Biochemist: What surface does this minibinder cover on its target, the DUF7574 domain-containing protein from Omegavirus?

Target sequence: MTYGNYNNLNLTEVVEVSTYRECYDWRVLGVWWHEETNSYRVSTDAGCSCNSPWEYRKSLEDYGPPLTYVEARTKIQKEHFDPDCFSEKLDAIEKLVQFERNRQV

Starting binder: PSEPERKAAEDMIISALDILEREDPGAKERAKQMNRTRAGFDRIVGAVLRVLSQNDVQKAANAILALVN

Structure prediction before any mutation:
């Protein structure tokens, strides 16, 4: 479950994963689908125990530019994940692949 | 391994897992589970590094397959 405002923007969550392991700090990568523009959005956020992912994102543009499937996958692969979070990168890619496959059925 | 070499190995692992999904989905799943620990991740990276210079995703997939079977 996420606490951001992206539901009001008609963004469908594809996946959200941690990219960093620390006690008090968090970093995440999120992937959304936006039906109206037929595009994926990939964005990262960071914070601490005092706030939640995406809580300061207010507009569609705050979630990133419109991306094709190939561009979204490339952006996930190029994004820095802490070495201890490589499994999270694999999970994000798998969720994107599954979402795209299901979308095309 | 240097940071660029590790990144190259990670990218090769991602591509190799696409092959395993088609050829042996069970092996792909075992490889994903192995990657959940640092020791398992290091083993998979090591196996792929040994064939990385060949730039052959099938050889990387075969190396992972041998490791998880």

Structural biologist: A mostly helical face, where the target's F86, L90 and I93 form a hydrophobic patch bordered by charged residues such as R73, D84, D91 and E94. All structures and effects here are computed rather than measured, with each outcome drawn from a comparison of predicted interfaces.

Biochemist: With the starting binder as the reference, what does the candidate E10R/K28I do?

Structural biologist: The binder's E10 rests against the target's F86, and its K28 forms a salt bridge with the target's E94. Predicted binding is greatly reduced. No reliable pose emerges, so I cannot separate the charge reversal from the loss of the lysine.

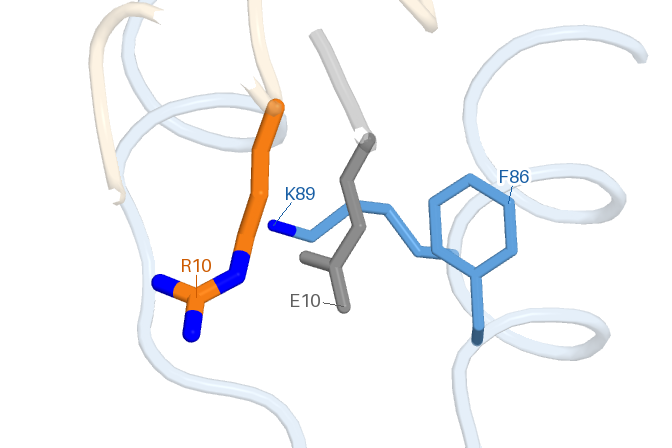
E10R is overlaid on the reference pose near the target's F86 and K89, with the old side chain gray, the new one orange and target residues blue. The close-ups each come from a single predicted structure, whose polar contacts are dashed; a bond that most other predictions lack is treated as absent in the text.

Biochemist: What about I14Y, in the first helix?

Structural biologist: I14 nestles among the target's Q77, F86 and I93. Predicted affinity falls sharply, and the binder cannot be placed with confidence. Tyrosine is probably too bulky for that space.

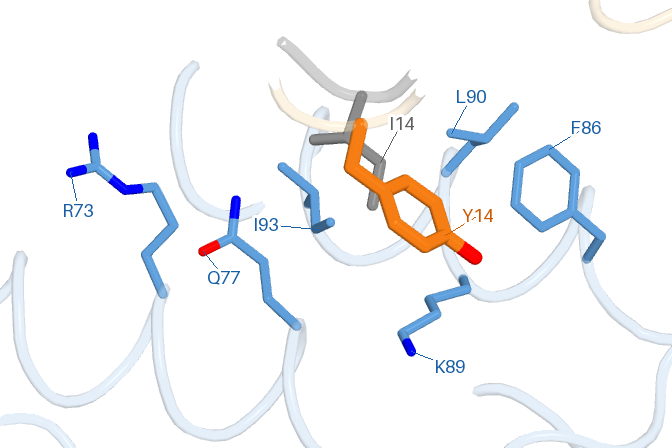
I14Y is shown among the target's Q77, F86 and I93.

Biochemist: And L17W, a turn further along?

Structural biologist: L17 lies against the target's L90. This mutation also greatly reduces predicted binding. There is no trustworthy pose, but the large indole may keep the helices from meeting closely.

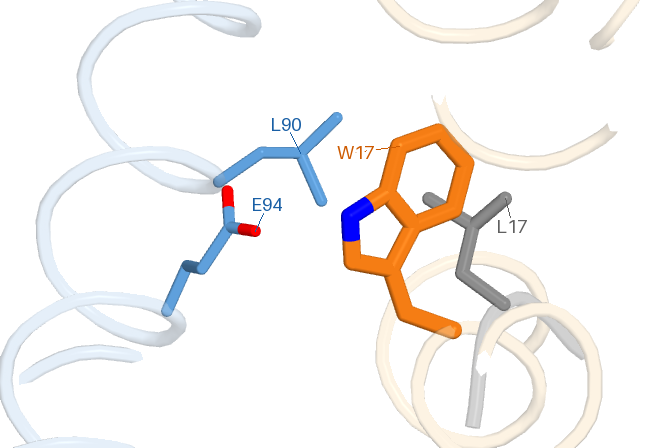
L17W appears beside the target's L90 and E94.

Biochemist: How does R36S fare, in the second helix?

Structural biologist: R36 pairs with the target's D91. Predicted affinity falls, though less steeply. The pose is uncertain, but a short, neutral serine cannot supply that salt bridge, which is the likely cost.

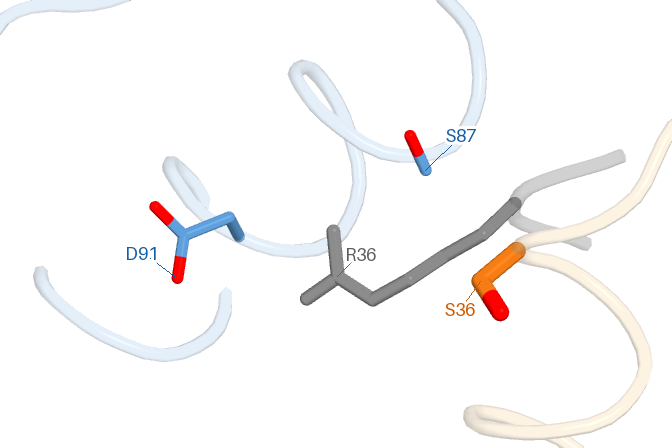
R36S is shown with the target's S87 and D91.

Biochemist: What happens with K28N/R36L?

Structural biologist: The original residues bridge to the target's E94 and D91, respectively. Predicted binding is strongly reduced, with no dependable pose. Removing both positive charges plausibly leaves the binder poorly matched to this acidic edge.

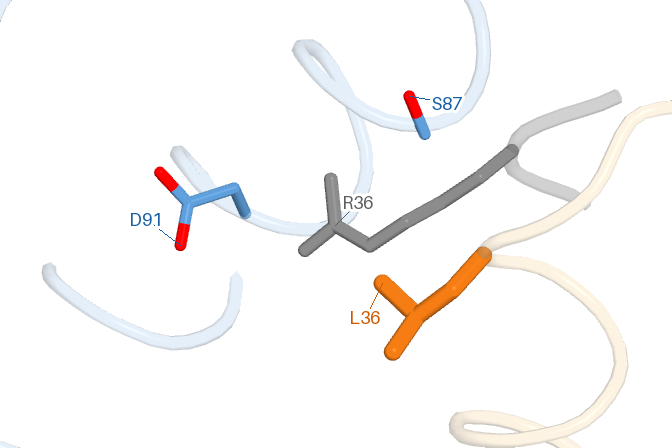
R36L is shown with the target's S87 and D91.

Biochemist: And K32R?

Structural biologist: K32, in the second helix, forms a salt bridge with the target's E94. Predicted binding is improved, and this candidate becomes the reference. R32 bridges to D91 while lying against E94, so arginine's reach and broad charged tip may suit this spot. Elsewhere, the binder's E21 gains a salt bridge to the target's R101, and its K7 loses a hydrogen bond to the target's Q77 backbone.

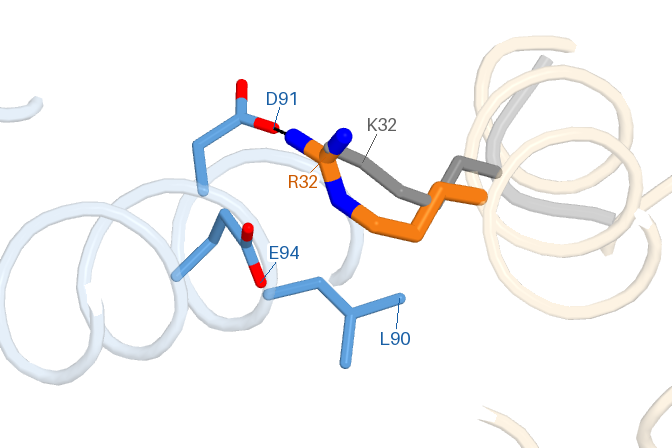
K32R appears near the target's L90, D91 and E94.

Biochemist: What does F41Y do on that background?

Structural biologist: F41, in the third helix, contacts the target's F86. Predicted affinity rises, so the mutation joins K32R in the reference. Y41 keeps the same aromatic contact, and the contacts alone do not explain the gain.

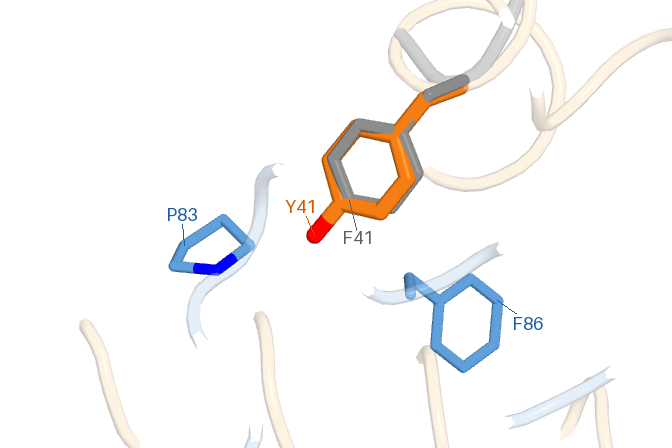
F41Y is shown beside the target's P83 and F86.

Biochemist: How about K28Y/N35L?

Structural biologist: K28 pairs with the target's E94 but sits near its similarly charged R101, while N35 touches the target's F86 and L90. Predicted binding is improved, and both mutations enter the reference. Y28 hydrogen bonds to E94, and L35 leans on F86. The binder's R32 now bridges to E94 and its R36 hydrogen bonds to the target's S87, although its E29 comes near the negative E94. Relief of repulsion at position 28 may help, but neither mutation is isolated.

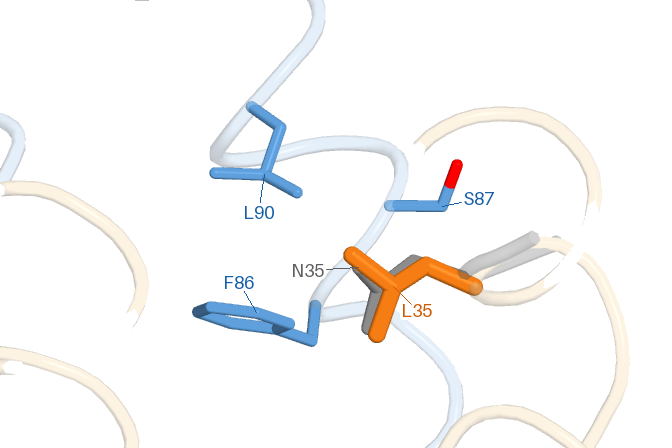
N35L appears with the target's F86, S87 and L90.

Biochemist: What about R6I, early in the first helix?

Structural biologist: R6 rests on the target's loop residue P83. Predicted binding is essentially unchanged, and the reference stays. I6 finds no lasting partner, while the binder's L35 picks up the target's L90. The arginine's contact seems dispensable.

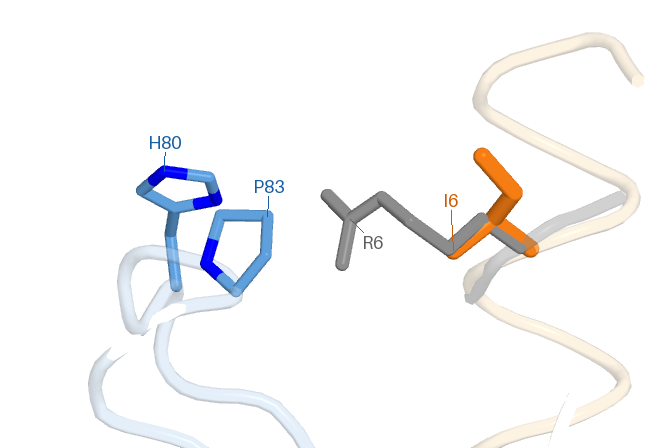
R6I is shown near the target's H80 and P83.

Biochemist: And the charge reversal K7E?

Structural biologist: In this reference, K7 again hydrogen bonds to the target's Q77 backbone, near its positive K89. Predicted affinity holds about level, so the mutation is not kept. E7 only grazes the target's H80. Losing the bond and easing the repulsion may cancel out.

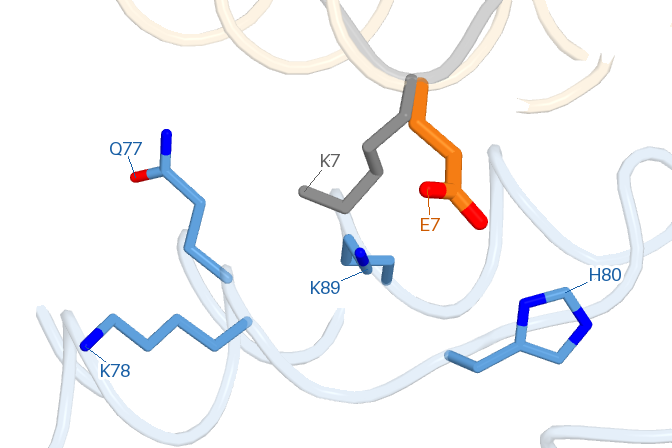
K7E appears with the target's Q77, H80 and K89.

Biochemist: What does I14F do?

Structural biologist: I14 still sits among the target's Q77, F86 and I93. Predicted affinity falls steeply. F14 touches Q77, L90 and I93 but leaves F86, and the binder's E21 loses its bridge to R101. Since tyrosine also fares badly, the ring's bulk looks more responsible than a hydroxyl.

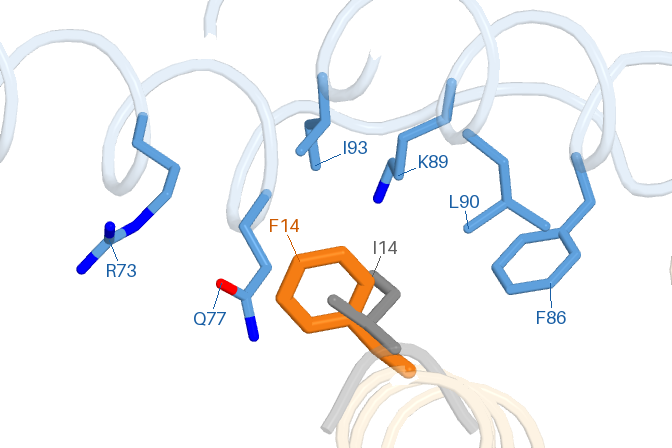
I14F is shown among the target's Q77, F86, L90 and I93.

Biochemist: And next door, I13F?

Structural biologist: I13 also contacts the target's F86. Predicted binding is greatly reduced. F13 keeps that contact, but the binder's R6, E21 and Y28 lose theirs with P83, R101 and E94. The larger side chain may nudge the interface out of alignment.

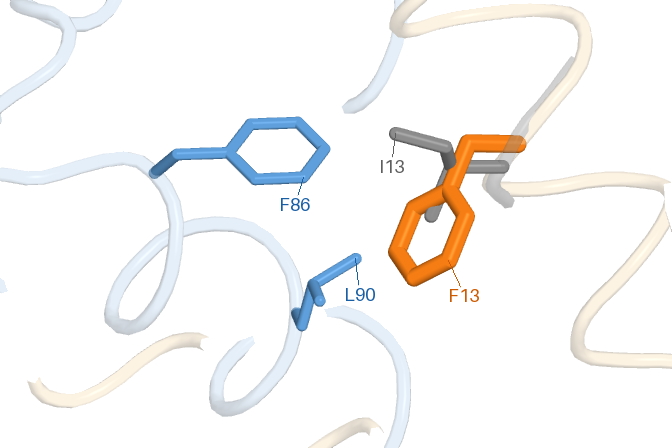
I13F appears beside the target's F86 and L90.

Biochemist: How does R32Y compare?

Structural biologist: R32 now lies on the target's L90 and bridges to both D91 and E94. There is a large fall in predicted affinity. Y32 still touches L90 and hydrogen bonds to the D91 side chain and the backbones of L90 and D91. Those neutral bonds apparently cannot replace a positive charge between the acids.

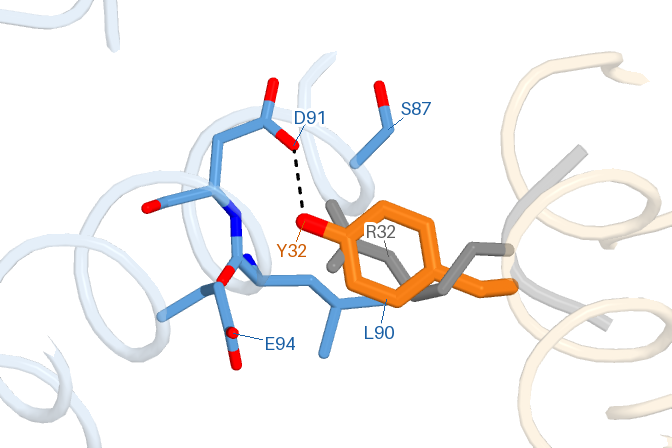
R32Y is shown with the target's L90, D91 and E94.

Biochemist: What about Y28T/L35F?

Structural biologist: Y28 hydrogen bonds to the target's E94, and L35 meets its F86. Predicted binding is reduced. F35 spreads across F86, S87 and L90, but T28 has no stable partner, and the binder's E21 and R32 lose R101 and L90, respectively. Threonine may be too short, or phenylalanine may crowd R32.

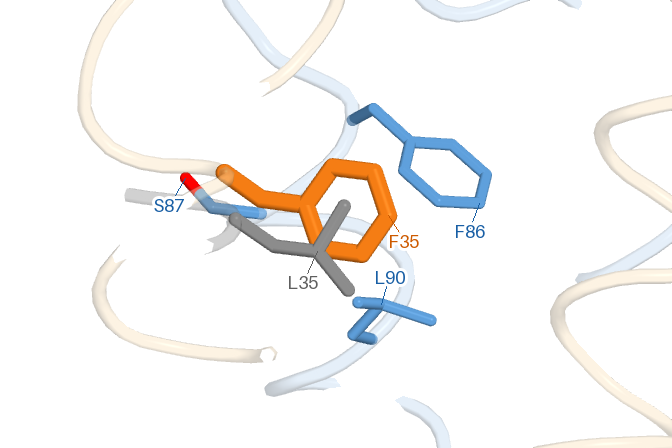
L35F appears with the target's F86, S87 and L90.

Biochemist: And K7Q/R32W?

Structural biologist: K7 bonds to the target's Q77 backbone, while R32 engages its L90, D91 and E94. Predicted affinity falls sharply. Q7 preserves the backbone bond, and W32 touches the same residues as arginine without the salt bridges. The binder's E10 gains a bridge to the target's K89, but its E21 and Y28 lose their partners. Given R32Y, I suspect position 32, though the mutations are not separated.

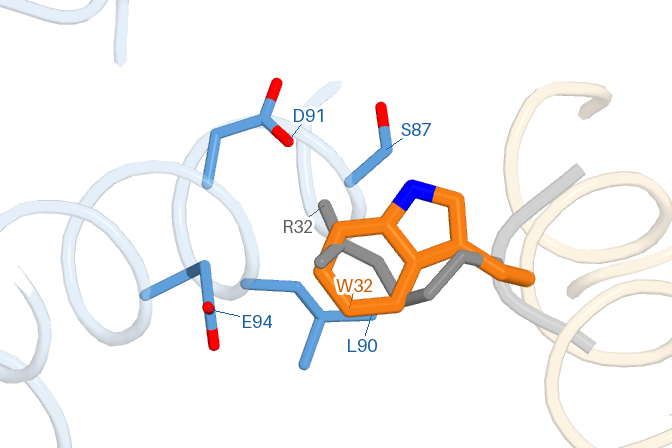
R32W is shown near the target's L90, D91 and E94.

Biochemist: What happens with I14W/Y41M?

Structural biologist: I14 contacts the target's Q77, F86 and I93, and Y41 now touches its P83 as well as F86. Predicted binding is severely reduced, leaving no credible pose. That fits the other aromatics at position 14, although losing the ring at 41 could contribute.

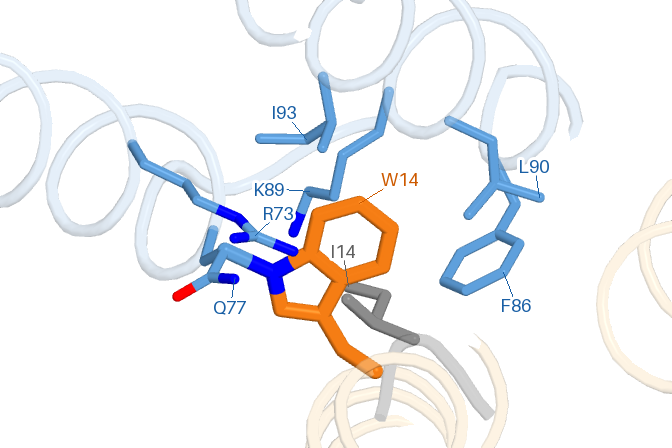
I14W appears among the target's Q77, F86 and I93.

Biochemist: How about R32M?

Structural biologist: It replaces the arginine spanning the target's L90, D91 and E94. Predicted affinity falls a long way. M32 touches L90 and E94, but the binder shifts, gaining some contacts while its L17 leaves L90 and its L35 leaves F86. A long, flexible side chain seems insufficient without the charge.

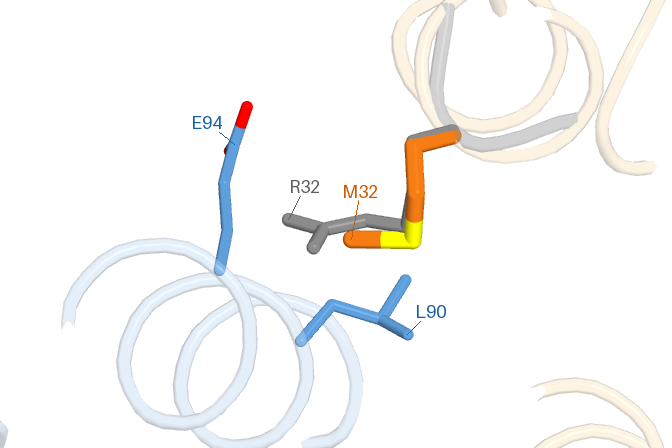
R32M is shown with the target's L90 and E94, with the old binder superimposed on the new pose.

Biochemist: And L35S?

Structural biologist: L35 leans on the target's F86. Predicted binding is about unchanged, and the reference keeps leucine. S35 merely brushes S87 and L90, and the binder's R36 loses its hydrogen bond to S87. Hydrophobic contact here appears optional, which hints that K28Y matters more in K28Y/N35L.

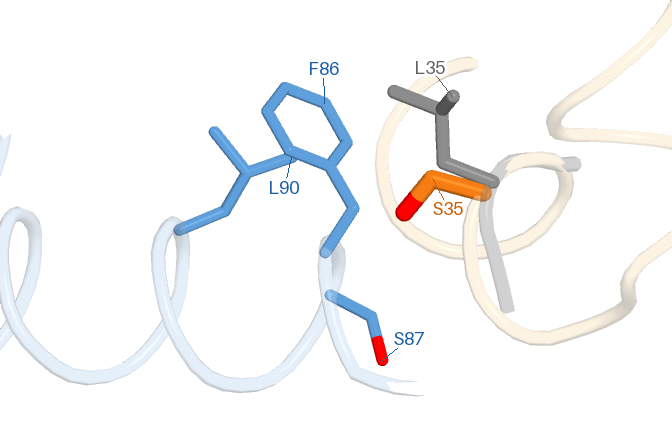
L35S appears beside the target's F86, S87 and L90.

Biochemist: What does K7E/E29R do?

Structural biologist: K7 bonds to the target's Q77 backbone near K89, and E29 sits near the target's E94, so each faces a like charge. Predicted affinity hardly moves, and the reference stands. E7 skims the target's H80, while R29 forms a salt bridge with E94. As K7E alone is neutral too, that bridge seems to add little, perhaps because E94 already has partners.

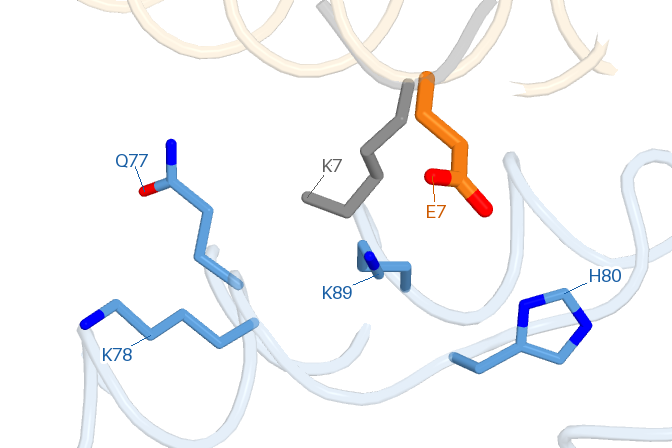
K7E is shown near the target's Q77, H80 and K89.

Biochemist: Which candidate ranks highest overall?

Structural biologist: The one carrying K28Y/K32R/N35L/F41Y. Its predicted binding is greatly improved over the start, and its interface is modelled with confidence.

Its sequence: PSEPERKAAEDMIISALDILEREDPGAYERARQMLRTRAGYDRIVGAVLRVLSQNDVQKAANAILALVN

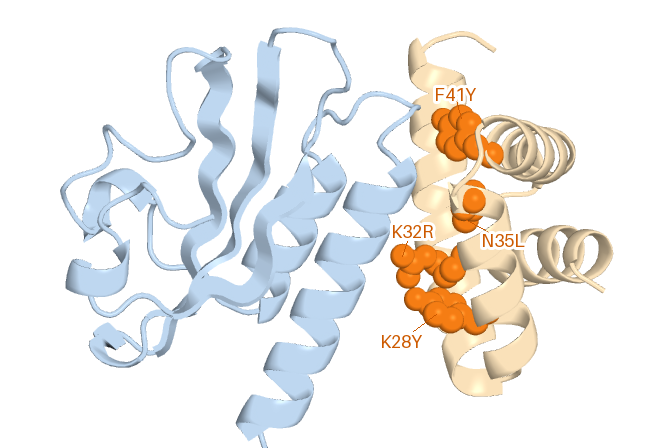
The whole complex shows the target in pale blue and the binder in pale orange, with the K28Y/K32R/N35L/F41Y side chains as orange spheres.

Biochemist: So what does this target want from a binder?

Structural biologist: The predictions favor aliphatic side chains at binder positions 13, 14 and 17, here isoleucine, isoleucine and leucine, against the target's F86, L90 and I93. Tyrosine is preferred to phenylalanine at binder position 41. Facing the target's D91 and E94, they favor arginine at 32 and 36, and probably tyrosine at 28, though that is only seen changing alongside another mutation. Binder positions 6, 7, 29 and 35 tolerate some variation. The predictions argue against aromatic rings at 13, 14 or 17, and against removing the positive charge at 32 or 36.